# Fitting a minibinder to PurS

How do you grip a surface where greasy side chains lie among backbone groups, amides and charges? Covering the nonpolar parts releases water, but each polar group buried along the way needs a new partner. That was the problem posed by our target, PurS, a subunit of bacterial phosphoribosylformylglycinamidine synthase.

Here is the target: MWDVLVEVRLHPGIADPQGSTIERSLPTLGFEVVSNVRVGKAMRFSVEAPDEVAARATVEALSARVLANPVLEETIVTLAAAEPAPA

And here is the starting minibinder, 90 residues long: SGPPMPEEDREFLATLMLNLFLGPAWEAQYILSEIQRLLEDYGGVAEAVRRVVEKHRDKFKEEDYEHLERLEEAETAEEIIEVLREVANQ

Backbone model:
């Protein structure tokens, strides 16, 4: 069992409407030194796999087919072996 | 009736439209609502949509072409949203 974090981010250079909306509000809130705001998604789930290589392959396929738009977005996969319930 | 869409917001529209057509289905209704909000601020939105379709035509799939043709023929925000709602509900 593997604990998974998938981060989905727009490719550099793709216009980000949510990032821009946040960025435009920042000067009036006192954060005028902040720029280049980018908004992404993070998803957490579990996957059954015999080893990390198999887990990563499954998660990368899921990400490309279901979780992200590969035309516009890149994904970053972080895996950790899940601890057994009793220890 | 509203001001024309500036290029920056036309690029935001492009991001949203490409995500609607090519992105994951579970986001589709959220993306549609964001497109609706963006279009509410501007006039001449049919031209903005046509420019997005023209600029990014090579990124769409052949199965999208009927919807793209209807977008190119649309004259009002309502006509545009009708087409995009069909895409969102696929």
């Amino acid at each position: 069992m593997w604990d998974v974090l998938v981060e989905v981010r727009l490719h550099p250079g793709i216009a980000d409407p949510q990032g821009s909306t946040i960025e435009r509000s920042l000067p009036t809130l006192g954060f005028e030194v902040v720029s280049n705001v980018r908004v992404g998604k993070a998803m957490r789930f579990s996957v059954e796999a015999p080893d990390e290589v198999a887990a990563r392959a499954t998660v990368e396929a899921l990400s490309a087919r279901v979780l992200a738009n590969p035309v516009l977005e890149e994904t970053i996969v972080t895996l950790a072996a899940a601890e057994p319930a009793p220890a | 009736s509203g001001p024309p869409m500036p290029e920056e917001d036309r690029e935001f529209l492009a991001t949203l439209m490409l995500n609607l057509f090519l992105g994951p289905a579970w986001e589709a209704q959220y993306i549609l609502s964001e497109i609706q909000r963006l279009l509410e601020d501007y006039g001449g939105v049919a031209e903005a949509v046509r420019r997005v379709v023209e600029k990014h035509r090579d990124k769409f799939k052949e199965e999208d072409y009927e919807h793209l043709e209807r977008l190119e023929e649309a004259e009002t925000a309502e006509e545009i949203i009708e087409v995009l709602r069909e895409v969102a509900n696929q």

All the structures and binding effects you will meet were computed, and none was tested at the bench. A script made each mutant by a swap in the best design so far, which I'll call the incumbent.

## 1. Glu27Asn

We begin in binder helix 2, where Glu27 formed a salt bridge with target Lys41 but also lay near the like charge of target Glu73. When Glu27Asn was introduced, predicted binding declined sharply, and the starting design stayed.

No reliable pose emerged. Shorter and neutral, asparagine presumably gave up an attraction worth more than any repulsion it relieved.

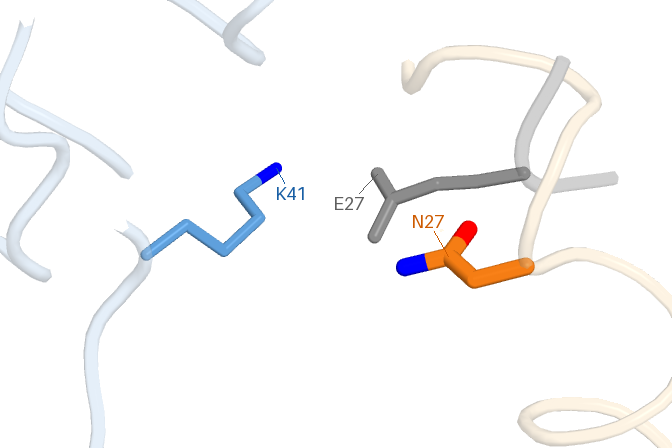
Glu27Asn beside target Lys41, with the old side chain gray, the new one orange and target residues blue, as in all the close-ups. Each close-up shows one of several predicted models, with close polar atoms joined by dashes; the text goes by what most predictions agree on, which may be fewer bonds.

## 2. Leu22Gln

Leu22, in binder helix 1, rested against target Val71. Against the target, the Leu22Gln mutant was predicted to perform worse than the incumbent.

Its placement was uncertain, so I can only infer that a polar amide made a poor substitute for leucine beside valine's methyl groups.

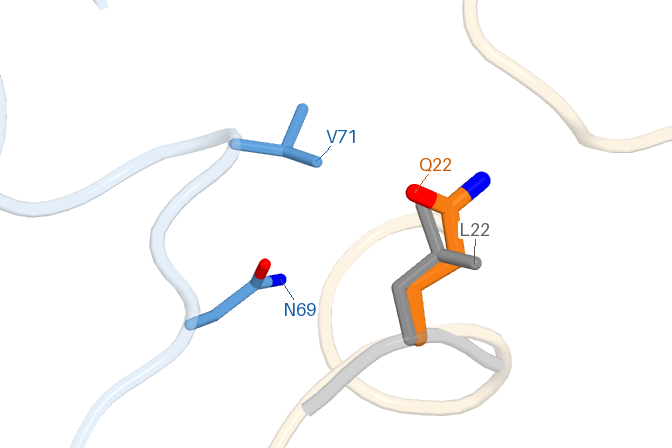
Leu22Gln with target Asn69 and Val71.

## 3. Ile31Tyr

Ile31, in binder helix 2, made no consistent contact with PurS. With Ile31Tyr in place, modeled binding was stronger, and this mutant became the incumbent.

The tyrosine had no steady target partner either. Elsewhere, binder Pro24 gained packing against target Val66 and Asn69, while binder Asn19 and Trp26 lost theirs against target Leu72 and Met43, respectively. Perhaps the binder settled differently, but the contacts offered no direct explanation.

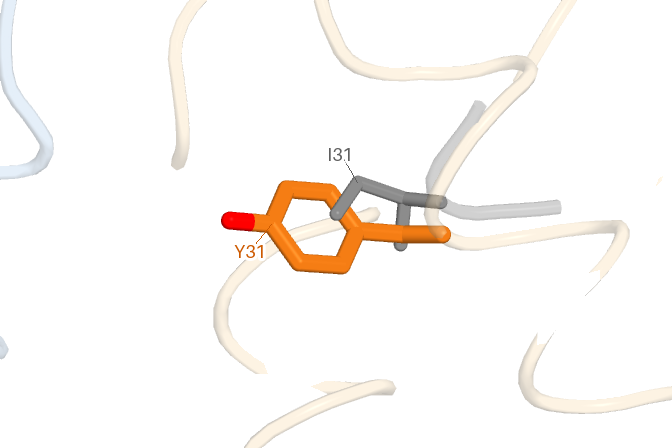
Ile31Tyr, with no target residue near enough to draw.

## 4. Lys59Ile

Over in binder helix 3, Lys59 just grazed target Val71. The Lys59Ile swap left predicted affinity about the same and was not kept.

Isoleucine did settle against Val71, but binder Pro24 lost its packing with target Val66. The gain and the loss may have canceled.

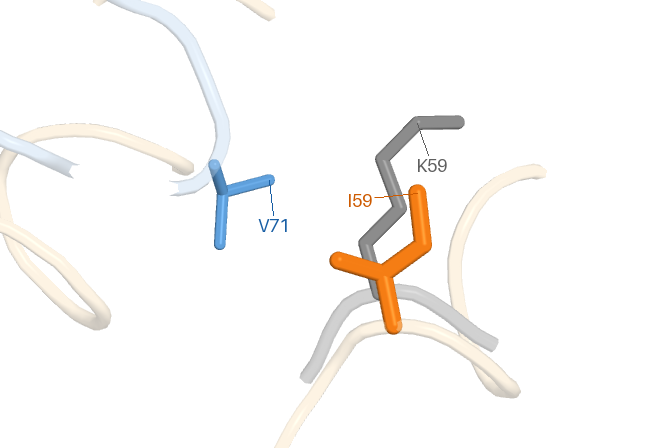
Lys59Ile next to target Val71.

## 5. Pro24Ala

Pro24, in the loop joining binder helices 1 and 2, nestled against target Val66, Ala68 and Asn69. In this model, Pro24Ala appeared to leave the binder far worse at binding than the incumbent.

The complex could not be modeled with confidence. Proline's ring both supplies a packing surface and restrains the backbone, and alanine probably fell short on one or both.

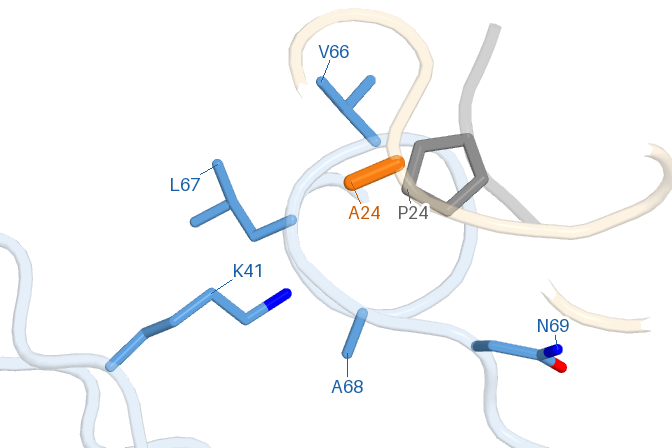
Pro24Ala among target Lys41, Val66, Leu67, Ala68 and Asn69.

## 6. Pro24Lys

Now suppose the same proline, against target Val66, Ala68 and Asn69, gave way to something long and charged. Relative to the incumbent, Pro24Lys made the computed interaction much weaker.

There was no trustworthy pose to inspect. A positive charge near target Lys41 may have hurt, but losing the ring could account for both this result and alanine's.

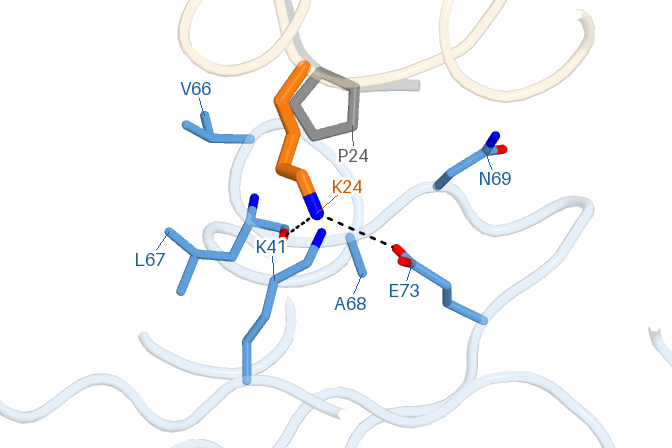
Pro24Lys with target Lys41, Val66 through Asn69, and Glu73.

## 7. Tyr30Phe

Tyr30, in binder helix 2, hydrogen-bonded to target Gln18 at the start, though it only brushed that residue in the incumbent. When Tyr30Phe was introduced, predicted binding fell steeply.

The mutant found no convincing placement. Since only a hydroxyl was removed, I suspect its bond to Gln18 mattered, although the incumbent's faint contact hardly explained so large a loss.

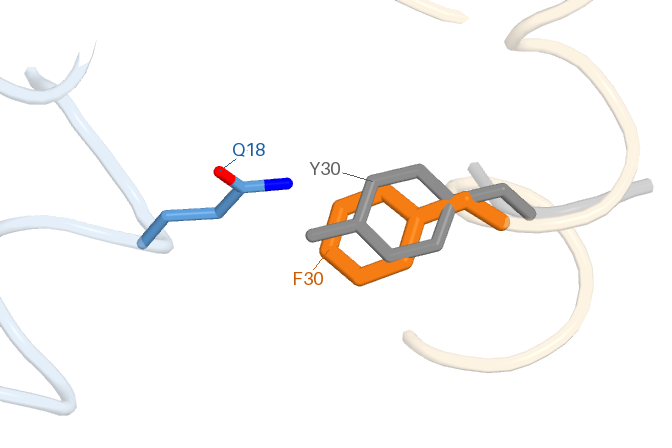
Tyr30Phe near target Gln18.

## 8. Gly23Asn

Back in the binder's loop, Gly23 made glancing contact with target Asn69. Against PurS, the Gly23Asn mutant performed far worse than the incumbent in the calculation.

Its bound arrangement remained unresolved. Glycine takes little room and allows unusual backbone angles, and this turn may have needed either property.

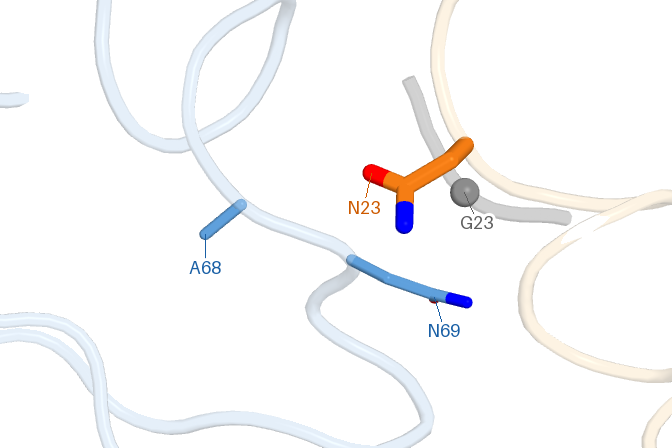
Gly23Asn alongside target Ala68 and Asn69.

## 9. Leu22Ala

This swap shortened binder Leu22, the helix 1 partner of target Val71. With Leu22Ala in place, binding was predicted to be weaker than for the incumbent.

Alanine only skimmed target Asn69, Pro70 and Val71, although binder Lys59 picked up packing against Val71. Taken with glutamine, this suggested that the position needed both bulk and nonpolar character.

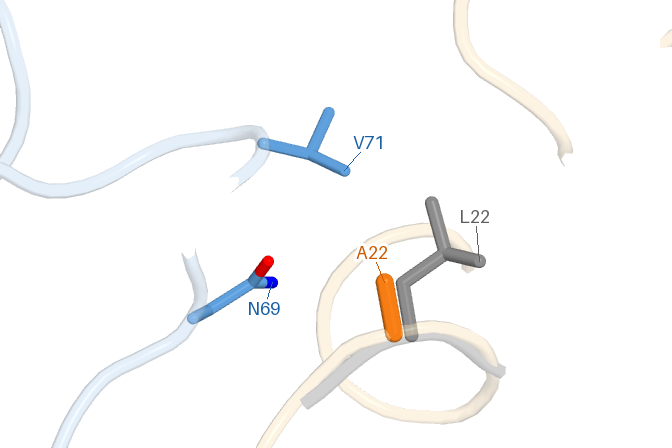
Leu22Ala with target Asn69 and Val71.

## 10. Trp26Phe

Trp26, in binder helix 2, made a hydrogen bond to the backbone of target Val66. The Trp26Phe swap compromised predicted affinity, and the incumbent stood.

Phenylalanine scarcely reached Val66, and binder Lys59 again gained packing against target Val71. The new ring was smaller and lacked the indole NH, so the likely cost was a hydrogen bond along with some surface.

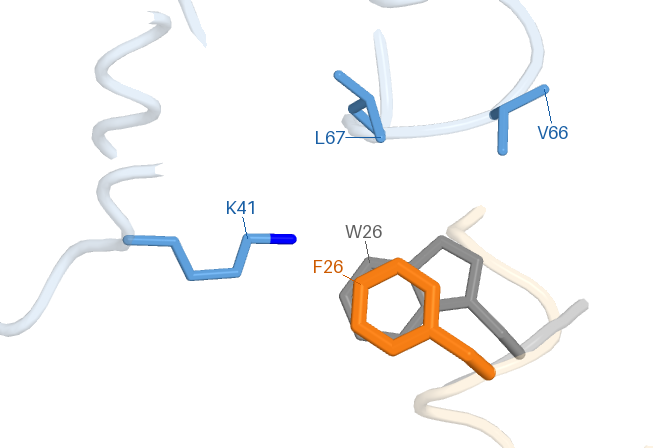
Trp26Phe with target Lys41, Val66 and Leu67.

## 11. Pro24Ile

Could a branched hydrocarbon stand in for binder Pro24 against target Val66, Ala68 and Asn69? In this model, Pro24Ile appeared to leave the binder much poorer at binding than the incumbent.

No dependable pose came back. Small, charged and bulky nonpolar replacements had now fared alike, which pointed to proline's particular shape or its restraint of the loop.

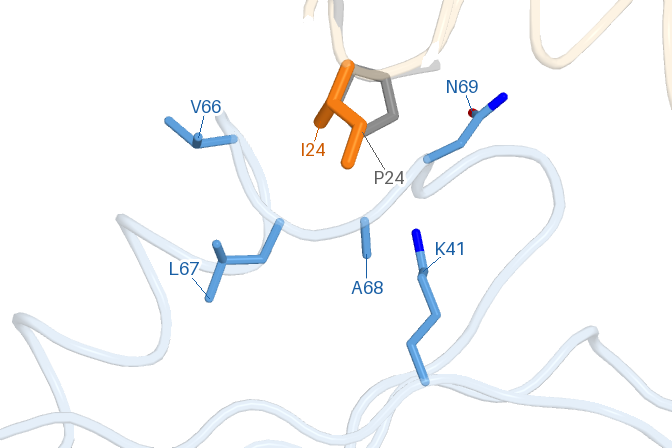
Pro24Ile among target Lys41 and Val66 through Asn69.

## 12. Leu16Ala

Leu16, in binder helix 1, lay against the ring of target Pro17. Relative to the incumbent, Leu16Ala made the predicted interaction far weaker.

The binder could not be placed reliably. Alanine generally suits a helix, so the likelier trouble was the loss of leucine's close nonpolar fit against that ring.

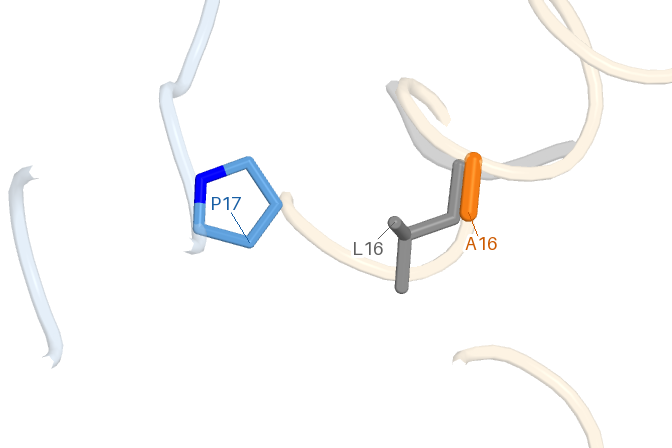
Leu16Ala beside target Pro17.

## 13. Phe12Leu

One turn earlier in that helix, Phe12 covered target Ala15, Asp16, Pro17 and Ser20. When Phe12Leu was introduced, modeled binding improved, and the swap joined Ile31Tyr in a new incumbent.

Leucine touched the same residues, so the contacts alone did not explain the gain. Possibly a smaller side chain sat more comfortably on this partly polar patch.

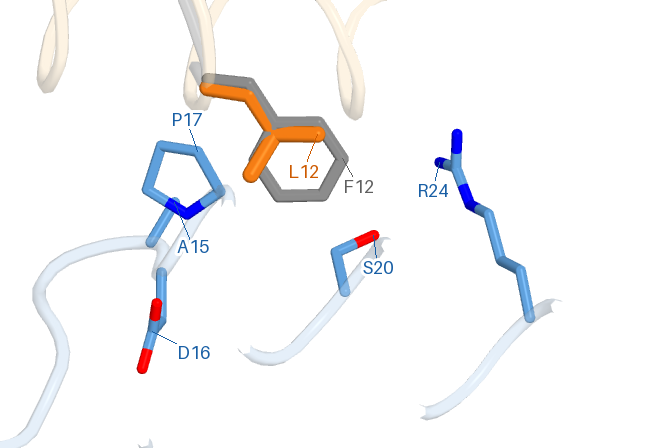
Phe12Leu with target Ala15, Asp16, Pro17, Ser20 and Arg24.

## 14. Trp26Phe with Leu12 present

In the new incumbent, binder Trp26 still hydrogen-bonded to the backbone of target Val66. Against the target, this Trp26Phe mutant was predicted to perform worse than the incumbent.

Phenylalanine made only marginal contact with target Val66 and Leu67. Seeing the same result in two backgrounds strengthened the case for the indole's donor group and reach.

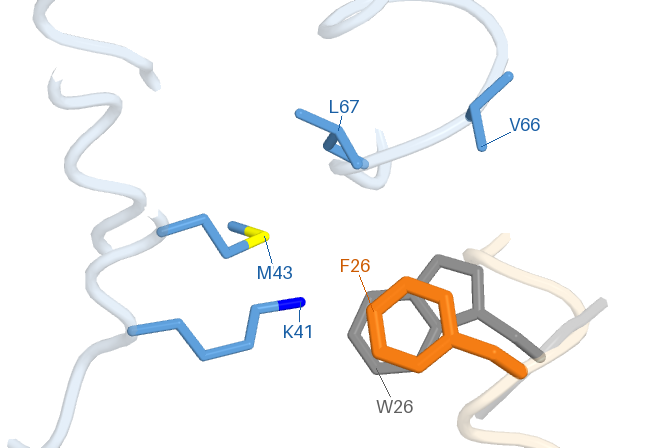
Trp26Phe with target Lys41, Met43, Val66 and Leu67.

## 15. Asn19Arg

Asn19, in binder helix 1, shared a hydrogen bond with target Asn69. With Asn19Arg in place, computed binding was far weaker than for the incumbent.

The model offered no credible pose. Arginine can donate hydrogen bonds too, but its length and charge probably suited it poorly to a spot that had held a compact amide.

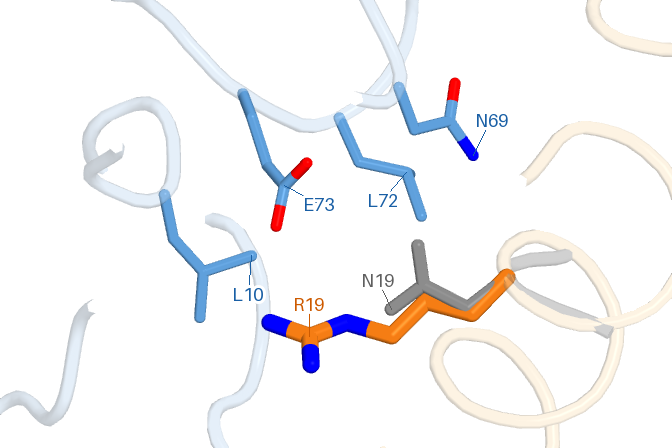
Asn19Arg among target Leu10, Asn69, Leu72 and Glu73.

## 16. Leu12Asn

Binder Leu12, in helix 1, lay across target Ala15, Asp16, Pro17 and Ser20. The Leu12Asn swap boosted predicted affinity and was carried forward.

Asparagine kept the packing against Pro17 and added a hydrogen bond to Ser20. Similar to leucine in outline, it offered the serine hydroxyl a partner, which may have outweighed the broader nonpolar cover it gave up.

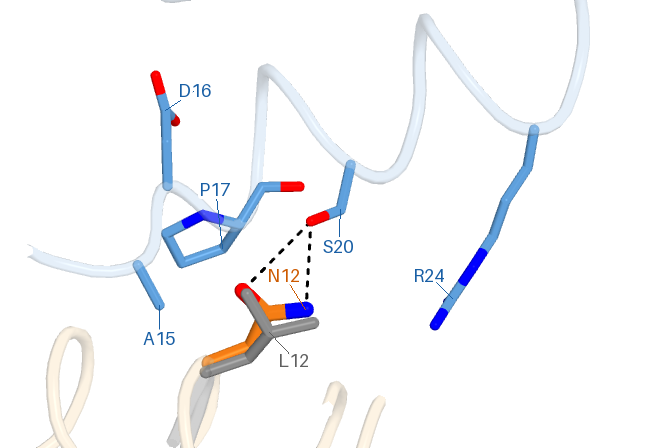
Leu12Asn with target Ala15, Asp16, Pro17, Ser20 and Arg24.

## 17. Leu16Tyr

Here an aromatic ring replaced binder Leu16, which leaned on target Pro17 from helix 1. In this model, Leu16Tyr appeared to leave the binder far worse at binding, and the incumbent remained.

Tyrosine still met Pro17, but binder Asp9 lost its salt bridge to target Arg24, and binder Asn12 and Tyr30 lost their hydrogen bonds to target Ser20 and Gln18. The larger ring may have nudged the partners out of alignment. Recall alanine, and leucine looks like a matter of fit.

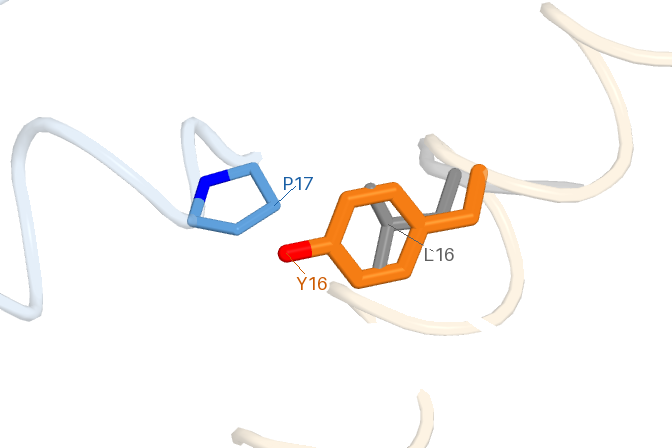
Leu16Tyr beside target Pro17.

## What PurS asks of a binder

The best design overall carried Phe12Asn+Ile31Tyr. Its interface was modeled with confidence, and it was predicted to bind far better than the starting design.

Here is its sequence: SGPPMPEEDRENLATLMLNLFLGPAWEAQYYLSEIQRLLEDYGGVAEAVRRVVEKHRDKFKEEDYEHLERLEEAETAEEIIEVLREVANQ

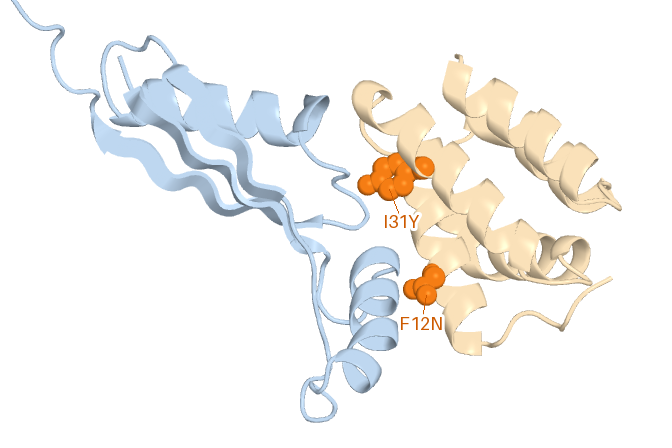
The whole final complex, with the target pale blue, the binder pale orange and the side chains changed by Phe12Asn+Ile31Tyr as orange spheres.

So what should you take away? Along binder helix 1, the predictions favored leucines at positions 16 and 22, against target Pro17 and Val71, and compact amides at 12 and 19, bonded to target Ser20 and Asn69. The final model also paired binder Glu8 and Asp9 with target Arg24, binder Thr15 with the target's Ala15 backbone, and binder Leu18 with target Asn69 and Leu72, though no swap tested those positions.

In the binder's loop, the predictions favored Gly23 followed by Pro24, whose ring met target Val66 through Asn69. In helix 2, they favored Trp26 as a donor to the target's Val66 backbone, an acidic Glu27 opposite target Lys41, and the hydroxyl of Tyr30 toward target Gln18. Binder Tyr31 helped too, apparently indirectly.

The models argued against altering that glycine and proline turn, removing the charge or hydrogen-bonding groups that met the target, or trading the fitted leucines and Asn19 for side chains of a very different size or polarity. They favored nonpolar groups sized to the target's nonpolar spots, with a polar partner within reach of the polar groups between them.